The target was the STAS/SEC14 domain-containing protein from Oceanicoccus sagamiensis: MLKLKPPKLVVLMSIKSVWESKHQLYNLYLGKVGVDDLIEATLHFSGSAKADDLHTIICDWTLADIADMTVADLDRLVAHVGAWAKTSPDVKQAVVMPGDESRQGLASMYGFLSDNLPWQVEVFASLEEARAWLDA

The starting binder was this nanobody, numbered sequentially along its chain: QVQLQESGGGLVQAGGSLRLSCAASGYTDIIDATGWYRQAPGKEREFVAAIFQNGNTFYADSVKGRFTISRDNAKNTVYLQMNSLKPEDTAVYYCAARPRRSGRRSYWGQGTQVTVSS

Co-folded model of the target and the binder:
């Protein structure tokens, strides 16, 4: 019967990104995502020419494994997001995190930690709710 | 609209204890988390501790084992028990409450001064 997959599959790919318009970035997180990947993505997008027109970001964690994510990791991430927010302050960031209380708790902690930043950060259980909030 | 009123700050000697309170009133939103931040002069505001509606707690590494956050639902009050205080804990402490509803920033208290003398 079933053999377990080796852990190596978790390292293959973590973030797929799509500019859905000149104002909206969609990020899909896949499998196990480490804070260093998130920081690298933050630095990449903040340095992009498209960041000048950015107003909305969807961070979709539906397919992501965050079991190893810690509050210290979130604090590091928020420092880098904070640097980005100084140059792109007019942003709504929708975090899509379906799942149990543990997953939703960590997403809410990110929102709490980012509350000092000029961005509006909100956590949703579904992509549909997130898009409704962004269109409002 | 939620209003937050902080109390319990003051002057204390190193090694001492203080208990901060954050009383909430005027509920129209569901509050997902309540917590504490602090800001020392010339420094950025930093996270201290938070308690979520389900009872989960989170602490900054610098205060783990010394500070305890708790909640009394009957009084709509969140407490921060601060033990083994050090001079580096000197700061203005702010209570913040994050609503579950989208598009809203956290509610913030006015801040209460904690001064730890050596």
């Amino acid at each position: 019967m079933l053999k377990l997959k080796p852990p190596k599959l978790v390292v293959l790919m973590s973030i797929k990104s799509v500019w859905e318009s000149k104002h909206q970035l969609y990020n899909l997180y896949l499998g196990k995502v480490g804070v260093d990947d998130l920081i690298e993505a933050t630095l990449h997008f903040s340095g992009s020419a498209k960041a000048d027109d950015l107003h909305t970001i969807i961070c979709d964690w539906t397919l992501a494994d965050i079991a190893d994510m810690t509050v210290a990791d979130l604090d590091r991430l928020v420092a880098h997001v904070g640097a980005w927010a100084k140059t792109s302050p007019d942003v709504k960031q929708a975090v899509v995190m379906p799942g149990d209380e543990s997953r939703q708790g960590l997403a809410s902690m990110y929102g709490f930690l980012s509350d000092n930043l000029p961005w509006q950060v909100e956590v949703f259980a579904s992509l549909e709710e997130a898009r409704a909030w962004l269109d409002a | 609209q939620v209003q937050l009123q902080e109390s319990g700050g003051g002057l204390v000697q190193a090694g001492g204890s203080l208990r901060l309170s954050c009383a909430a009133s005027g509920y129209t939103d569901i509050i997902d988390a309540t917590g504490w931040y602090r800001q020392a002069p010339g420094k950025e505001r930093e996270f201290v501790a938070a308690i979520f509606q389900n009872g989960n707690t989170f602490y900054a590494d610098s205060v783990k084992g010394r500070f305890t956050i708790s909640r009394d639902n009957a009084k709509n009050t969140v407490y921060l028990q601060m033990n083994s205080l050090k001079p580096e804990d000197t700061a203005v402490y702010y209570c913040a409450a994050r609503p579950r509803r989208s598009g809203r920033r956290s509610y913030w208290g006015q801040g209460t001064q904690v001064t730890v003398s050596s």

Every structure and every effect on binding described here was a computational prediction, not a measurement.

With p.Arg98Thr and p.Arg101Asn, the binder's predicted engagement with the target was greatly impaired. Its Arg98, in CDR3, had formed salt bridges with target Asp115 and Glu122, hydrogen-bonded to the backbones of Gly111 and Val121, and rested against Phe112. Binder Arg101 had no steady contact, so losing Arg98's reach and charge was the likelier reason this design found no reliable pose.

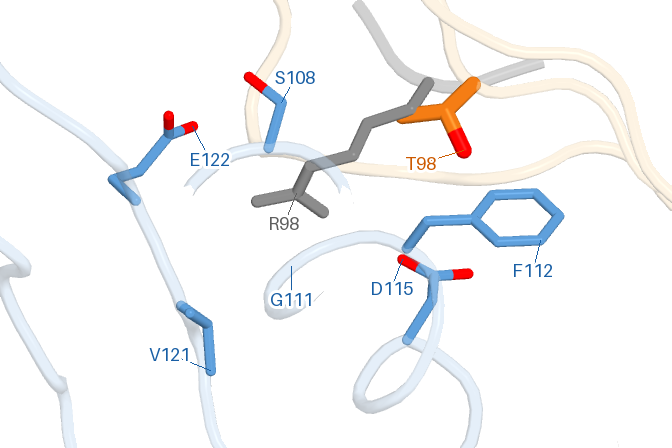
The p.Arg98Thr site, with the old side chain gray, the new one orange, and target residues including Phe112, Asp115 and Glu122 blue. Throughout, dashed lines are the polar contacts of just the one model drawn; the text goes by what most predictions agree on, which may be fewer bonds.

Next came p.Asn54Thr, p.Gly103Glu and p.Ser106Tyr: a worse predicted binder than the starting design, still the incumbent. Binder Asn54 and Gly103 had only grazed the target, whereas Ser106 had hydrogen-bonded to target Asp115. Tyrosine may have been too bulky there, though the new pose was uncertain.

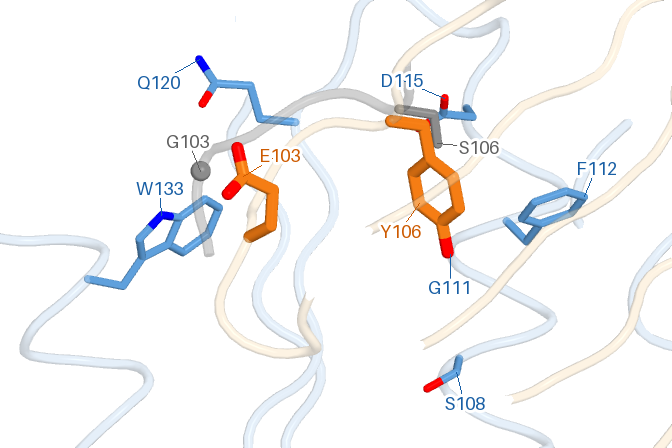
Mutations p.Ser106Tyr and p.Gly103Glu, overlaid on the earlier pose with target Asp115, Gln120 and Trp133.

Through p.Phe58Tyr and p.Arg105Asn, the binder's predicted affinity rose, making this design the incumbent. In CDR2, Tyr58 kept the old ring's packing against target Val71 and Met109. In CDR3, Asn105 gave up arginine's hydrogen bonds to the target backbone at Leu117 and Pro118. Binder Ala50 gained contact with target Met109, while binder Ser102 stopped packing against target Glu122 and Trp133. These trades did not clearly explain the gain.

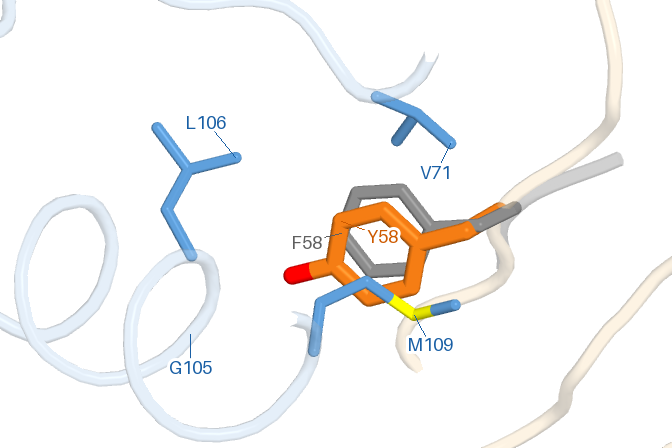
Mutation p.Phe58Tyr beside target Val71 and Met109.

The next design added p.Gly35Val, p.Ser102Lys and p.Gly103Arg. Predicted affinity: sharply worsened. Binder Gly35, in CDR1, had brushed target Phe112, while binder Ser102 lay near target Glu122 and Gly103 bonded to it through the backbone. Positive charges near a glutamate might look attractive, but no dependable pose emerged, perhaps because one or both glycine sites had little room.

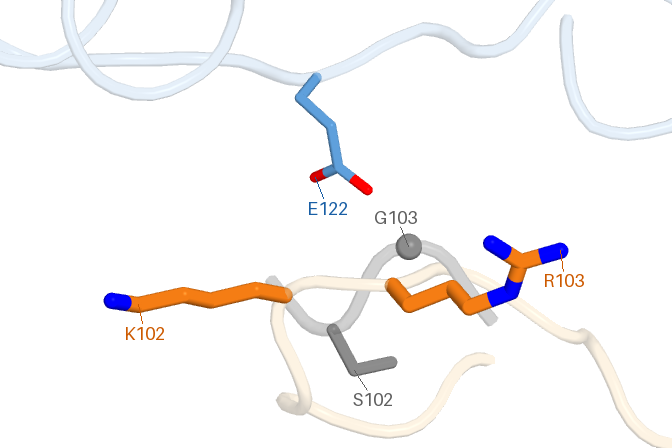
Mutations p.Ser102Lys and p.Gly103Arg, overlaid on the earlier pose with target Glu122.

When the binder took on p.Ala50Val and p.Gly103Trp, its modelled engagement was severely impaired. Binder Ala50 had nestled against target Met109 and Phe112, and Gly103 had supplied the backbone bond to target Glu122. Both mutations added bulk, so crowding was plausible, but the complex was too uncertain to show where.

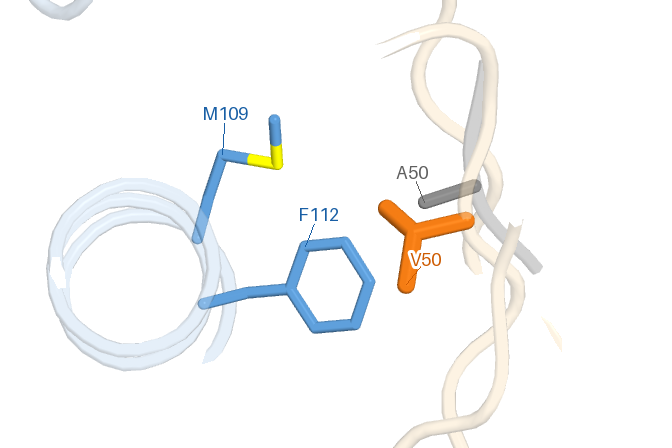
Mutation p.Ala50Val beside target Met109 and Phe112.

Then p.Phe52Val, p.Arg98Phe and p.Asn105Leu: a far worse binder by prediction, with no trustworthy placement. Binder Phe52 had leaned on target Ser108 and Met109, while Asn105 had made little contact. Phenylalanine at binder position 98 could supply neither arginine's side-chain hydrogen bonds nor its salt bridge to target Asp115, a likely contributor.

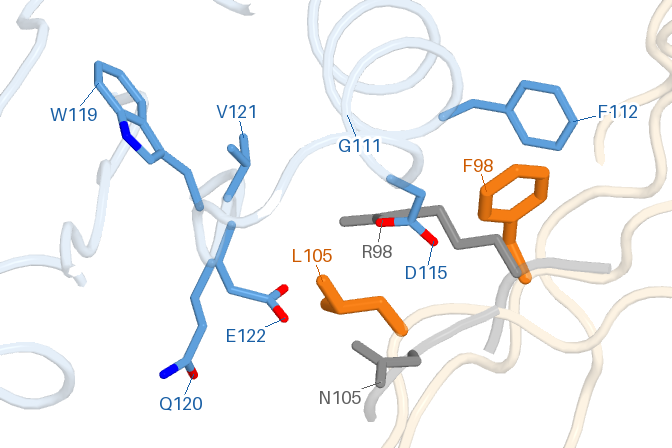
Mutations p.Arg98Phe and p.Asn105Leu, overlaid on the earlier pose with target Gly111, Asp115 and Val121.

The binder was modified through p.Ala33Leu and p.Asn56Gly, and its computed affinity fell. Leu33, in CDR1, met target Phe112 as alanine had, while Gly56 lost a faint contact with target Glu101. Binder Phe52 and Ala96 gained packing against target Gly105 and Phe112, respectively, but binder Ala50 lost target Met109. The larger leucine may have shifted the fit.

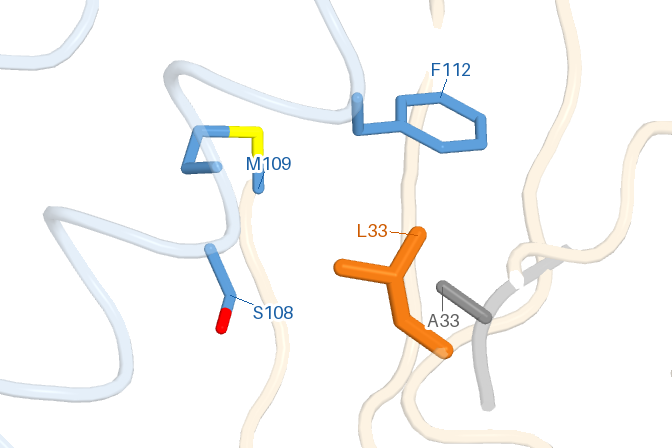
Mutation p.Ala33Leu beside target Ser108, Met109 and Phe112.

Another design carried p.Gly35Arg and p.Tyr59His. Expected affinity: much worse. The binder's old glycine and tyrosine had only skimmed target Phe112 and Val71, respectively. The new arrangement was unresolved, but a long, charged arginine probably suited the hydrophobic surface around Phe112 poorly.

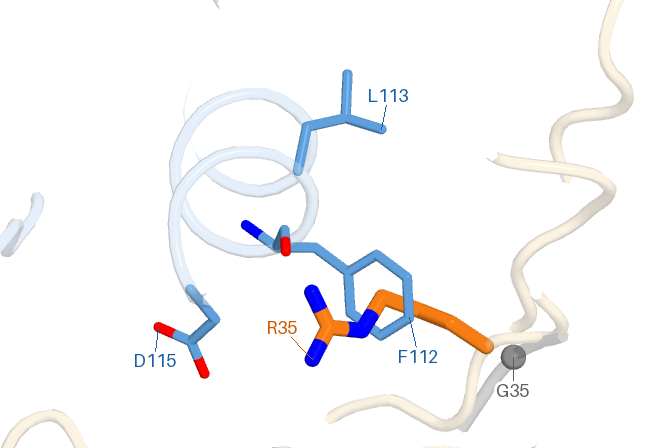
Mutation p.Gly35Arg, overlaid on the earlier pose with target Phe112, Leu113 and Asp115.

With p.Tyr59Trp, p.Arg98Ala and p.Ser102Leu, predicted engagement was heavily impaired, and the binder could not be placed reliably. Its Tyr59 and Ser102 had been marginal contacts. Suspicion again fell on position 98, where alanine removed the charged group that had held target Asp115 and the nearby backbone.

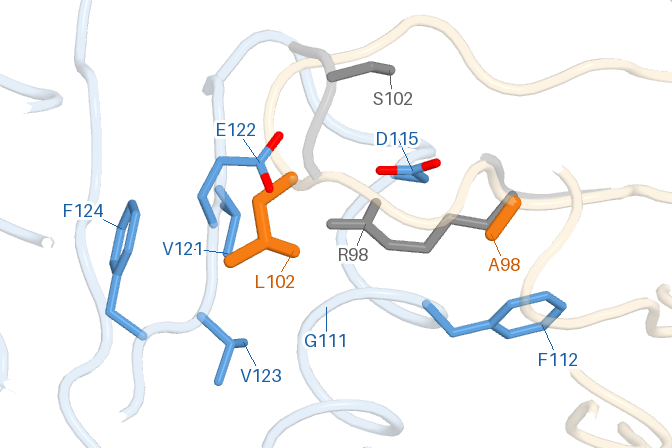
Mutations p.Arg98Ala and p.Ser102Leu, overlaid on the earlier pose with target Phe112, Asp115 and Glu122.

The combination of p.Tyr59Ile, p.Asn105His and p.Ser106Arg made a far worse predicted binder. Of the replaced residues, only Ser106 had been closely engaged, touching and hydrogen-bonding to target Asp115. Arginine offered a complementary charge, yet no convincing pose formed, suggesting that size might matter more here.

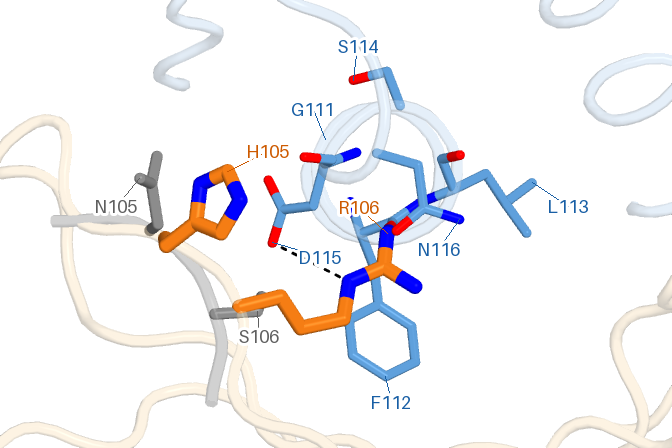
Mutations p.Ser106Arg and p.Asn105His near target Asp115 and Asn116.

Through p.Tyr58His, p.Tyr59Met and p.Ser106Leu, modelled affinity fell steeply, leaving the binding geometry unclear. Binder Tyr58 had covered target Val71 and Met109, a greasy patch that the smaller, polar histidine may have matched less well. Leucine also put hydrophobic bulk where serine had met target Asp115.

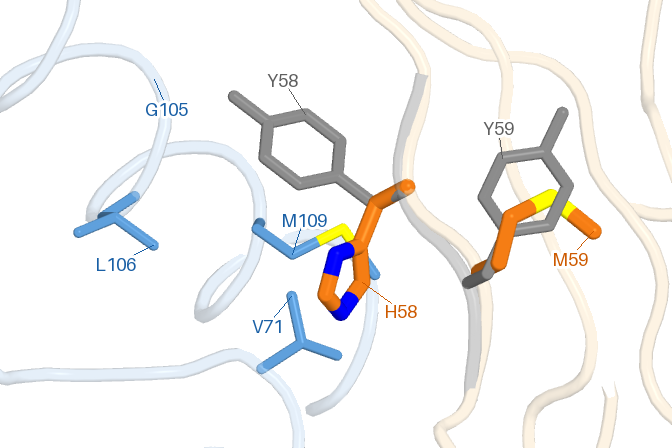
Mutations p.Tyr58His and p.Tyr59Met, overlaid on the earlier pose with target Val71 and Met109.

Next were p.Phe52Ile, p.Ala96Val and p.Ser106Gly. Predicted affinity: greatly improved, giving a new incumbent. Binder Ile52 kept contact with target Met109 and exchanged Ser108 for Gly105. Binder Val96 packed against target Phe112, which alanine had scarcely reached. Gly106 bonded to target Asp115 through the backbone, so serine's hydroxyl appeared dispensable. That aspartate also gained a hydrogen bond from binder Trp108, while losing packing from binder Arg98. A snugger hydrophobic fit may have helped, though no single mutation could be credited.

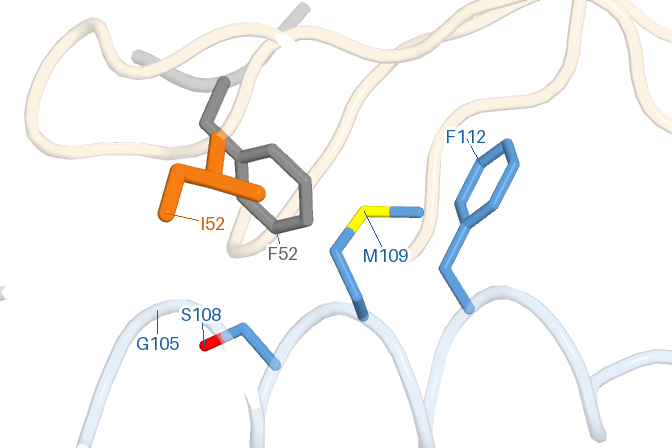
Mutation p.Phe52Ile beside target Gly105, Ser108 and Met109.

Once the binder took on p.Gly35Arg, p.Asn54Lys and p.Gly103Asp, its expected engagement was badly impaired, with no settled pose. Its Asn54 had only brushed target Glu101. Arginine may again have crowded target Phe112, and aspartate may have repelled target Glu122, the old glycine's hydrogen-bond partner.

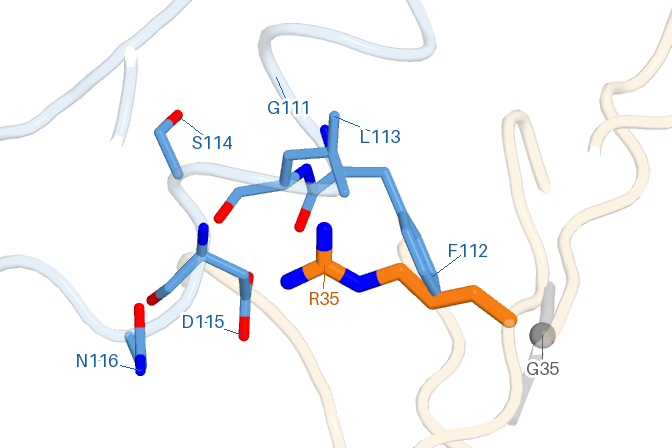
Mutation p.Gly35Arg, overlaid on the earlier pose with target Phe112, Asp115 and Asn116.

Then p.Ala33Phe, p.Ile52His and p.Ser102Arg: a much worse predicted binder. Its Ala33 had sat against target Phe112, its Ile52 against target Gly105 and Met109, and its Ser102 loosely by target Glu122. New contacts could not be assigned, but excess bulk at 33 or polarity at 52 could have spoiled the packing.

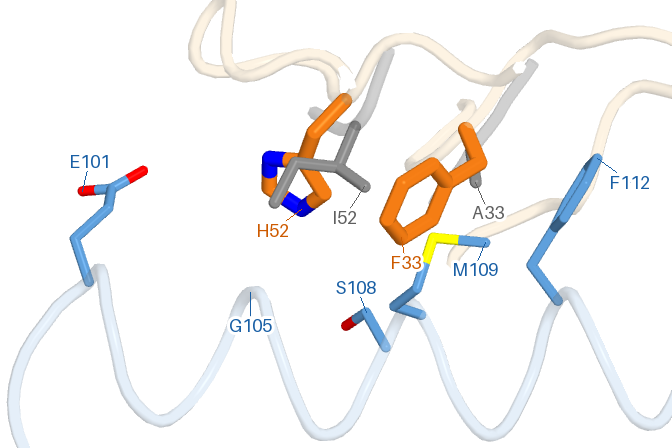
Mutations p.Ala33Phe and p.Ile52His near target Gly105, Met109 and Phe112.

The binder was altered through p.Asp29Ser, p.Pro99Val and p.Arg100Pro, and its computed affinity rose, so this design became the incumbent. Before and after, positions 29 and 99 lacked steady contacts, and 100 merely grazed target Glu122. However, binder Arg98 regained its salt bridge to Glu122 and binder Asn105 bonded to target Leu117's backbone, while binder Trp108 lost its bond to target Asp115. Moving the proline may have reshaped CDR3 favorably.

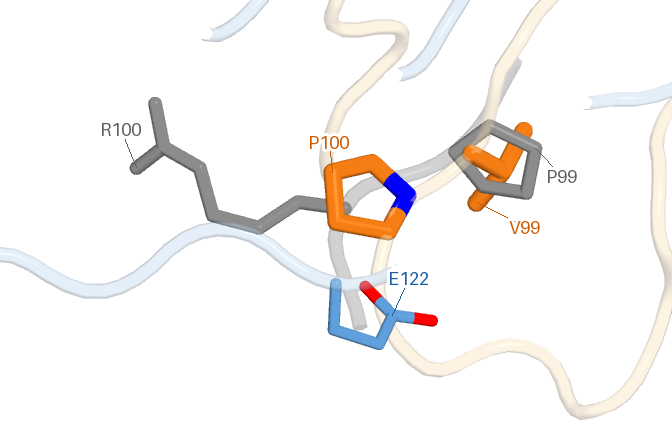
Mutations p.Arg100Pro and p.Pro99Val with target Glu122.

A further design brought p.Gly35Ser, p.Tyr58Arg and p.Arg98Tyr. Predicted affinity: greatly worsened, without a credible pose. Tyrosine at binder position 98 could not replace the salt bridges to target Asp115 and Glu122, and arginine at 58 put charge where a ring had covered target Val71 and Met109. Either could have hurt, as could serine near target Phe112.

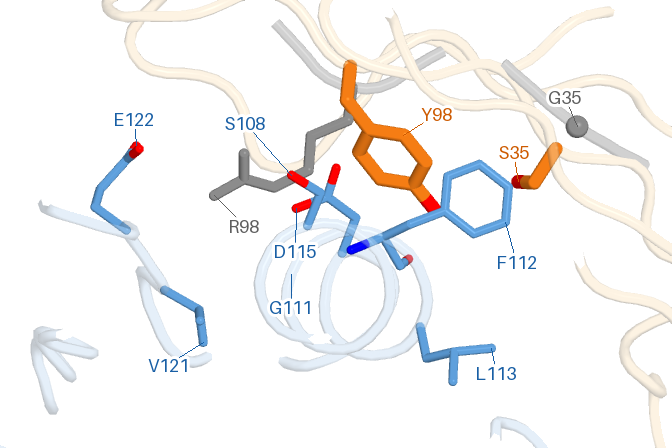
Mutations p.Arg98Tyr and p.Gly35Ser, overlaid on the earlier pose with target Phe112, Asp115 and Glu122.

The best design overall carried p.Asp29Ser, p.Phe52Ile, p.Phe58Tyr, p.Ala96Val, p.Pro99Val, p.Arg100Pro, p.Arg105Asn and p.Ser106Gly. It had a confidently modelled interface and was predicted to bind far better than the starting nanobody.

Its sequence was: QVQLQESGGGLVQAGGSLRLSCAASGYTSIIDATGWYRQAPGKEREFVAAIIQNGNTYYADSVKGRFTISRDNAKNTVYLQMNSLKPEDTAVYYCVARVPRSGRNGYWGQGTQVTVSS

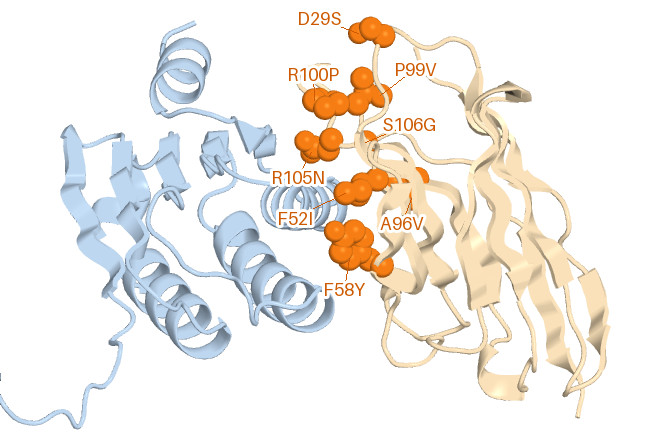
The whole final complex, with the target pale blue, the binder pale orange, and side chains that differ from the start as orange spheres.

The predictions favored a binder that covered the target's hydrophobic helical patch and bonded to the acidic residues beside it. Binder Ala33, Tyr37, Phe47, Ala50 and Val96 surrounded target Phe112, while binder Phe47, Ala50, Ile52 and Tyr58 covered target Met109. The preferred combination had small side chains at 33 and 50, branched hydrophobic ones at 52 and 96, and a large aromatic at 58. In CDR3, arginine at 98 bridged target Asp115 and Glu122, supported by hydrogen bonds from binder Arg101 and Asn105, with glycine at 103 and 106.

The predictions disfavored every design that replaced binder Arg98, Gly35 or Gly103, enlarged positions 33, 50 or 106, or put histidine or arginine at 58. Because mutations always came in groups, these preferences remained inferences, but they pointed toward keeping the arginine anchor, fitting the hydrophobic patch closely and avoiding bulk at those small positions.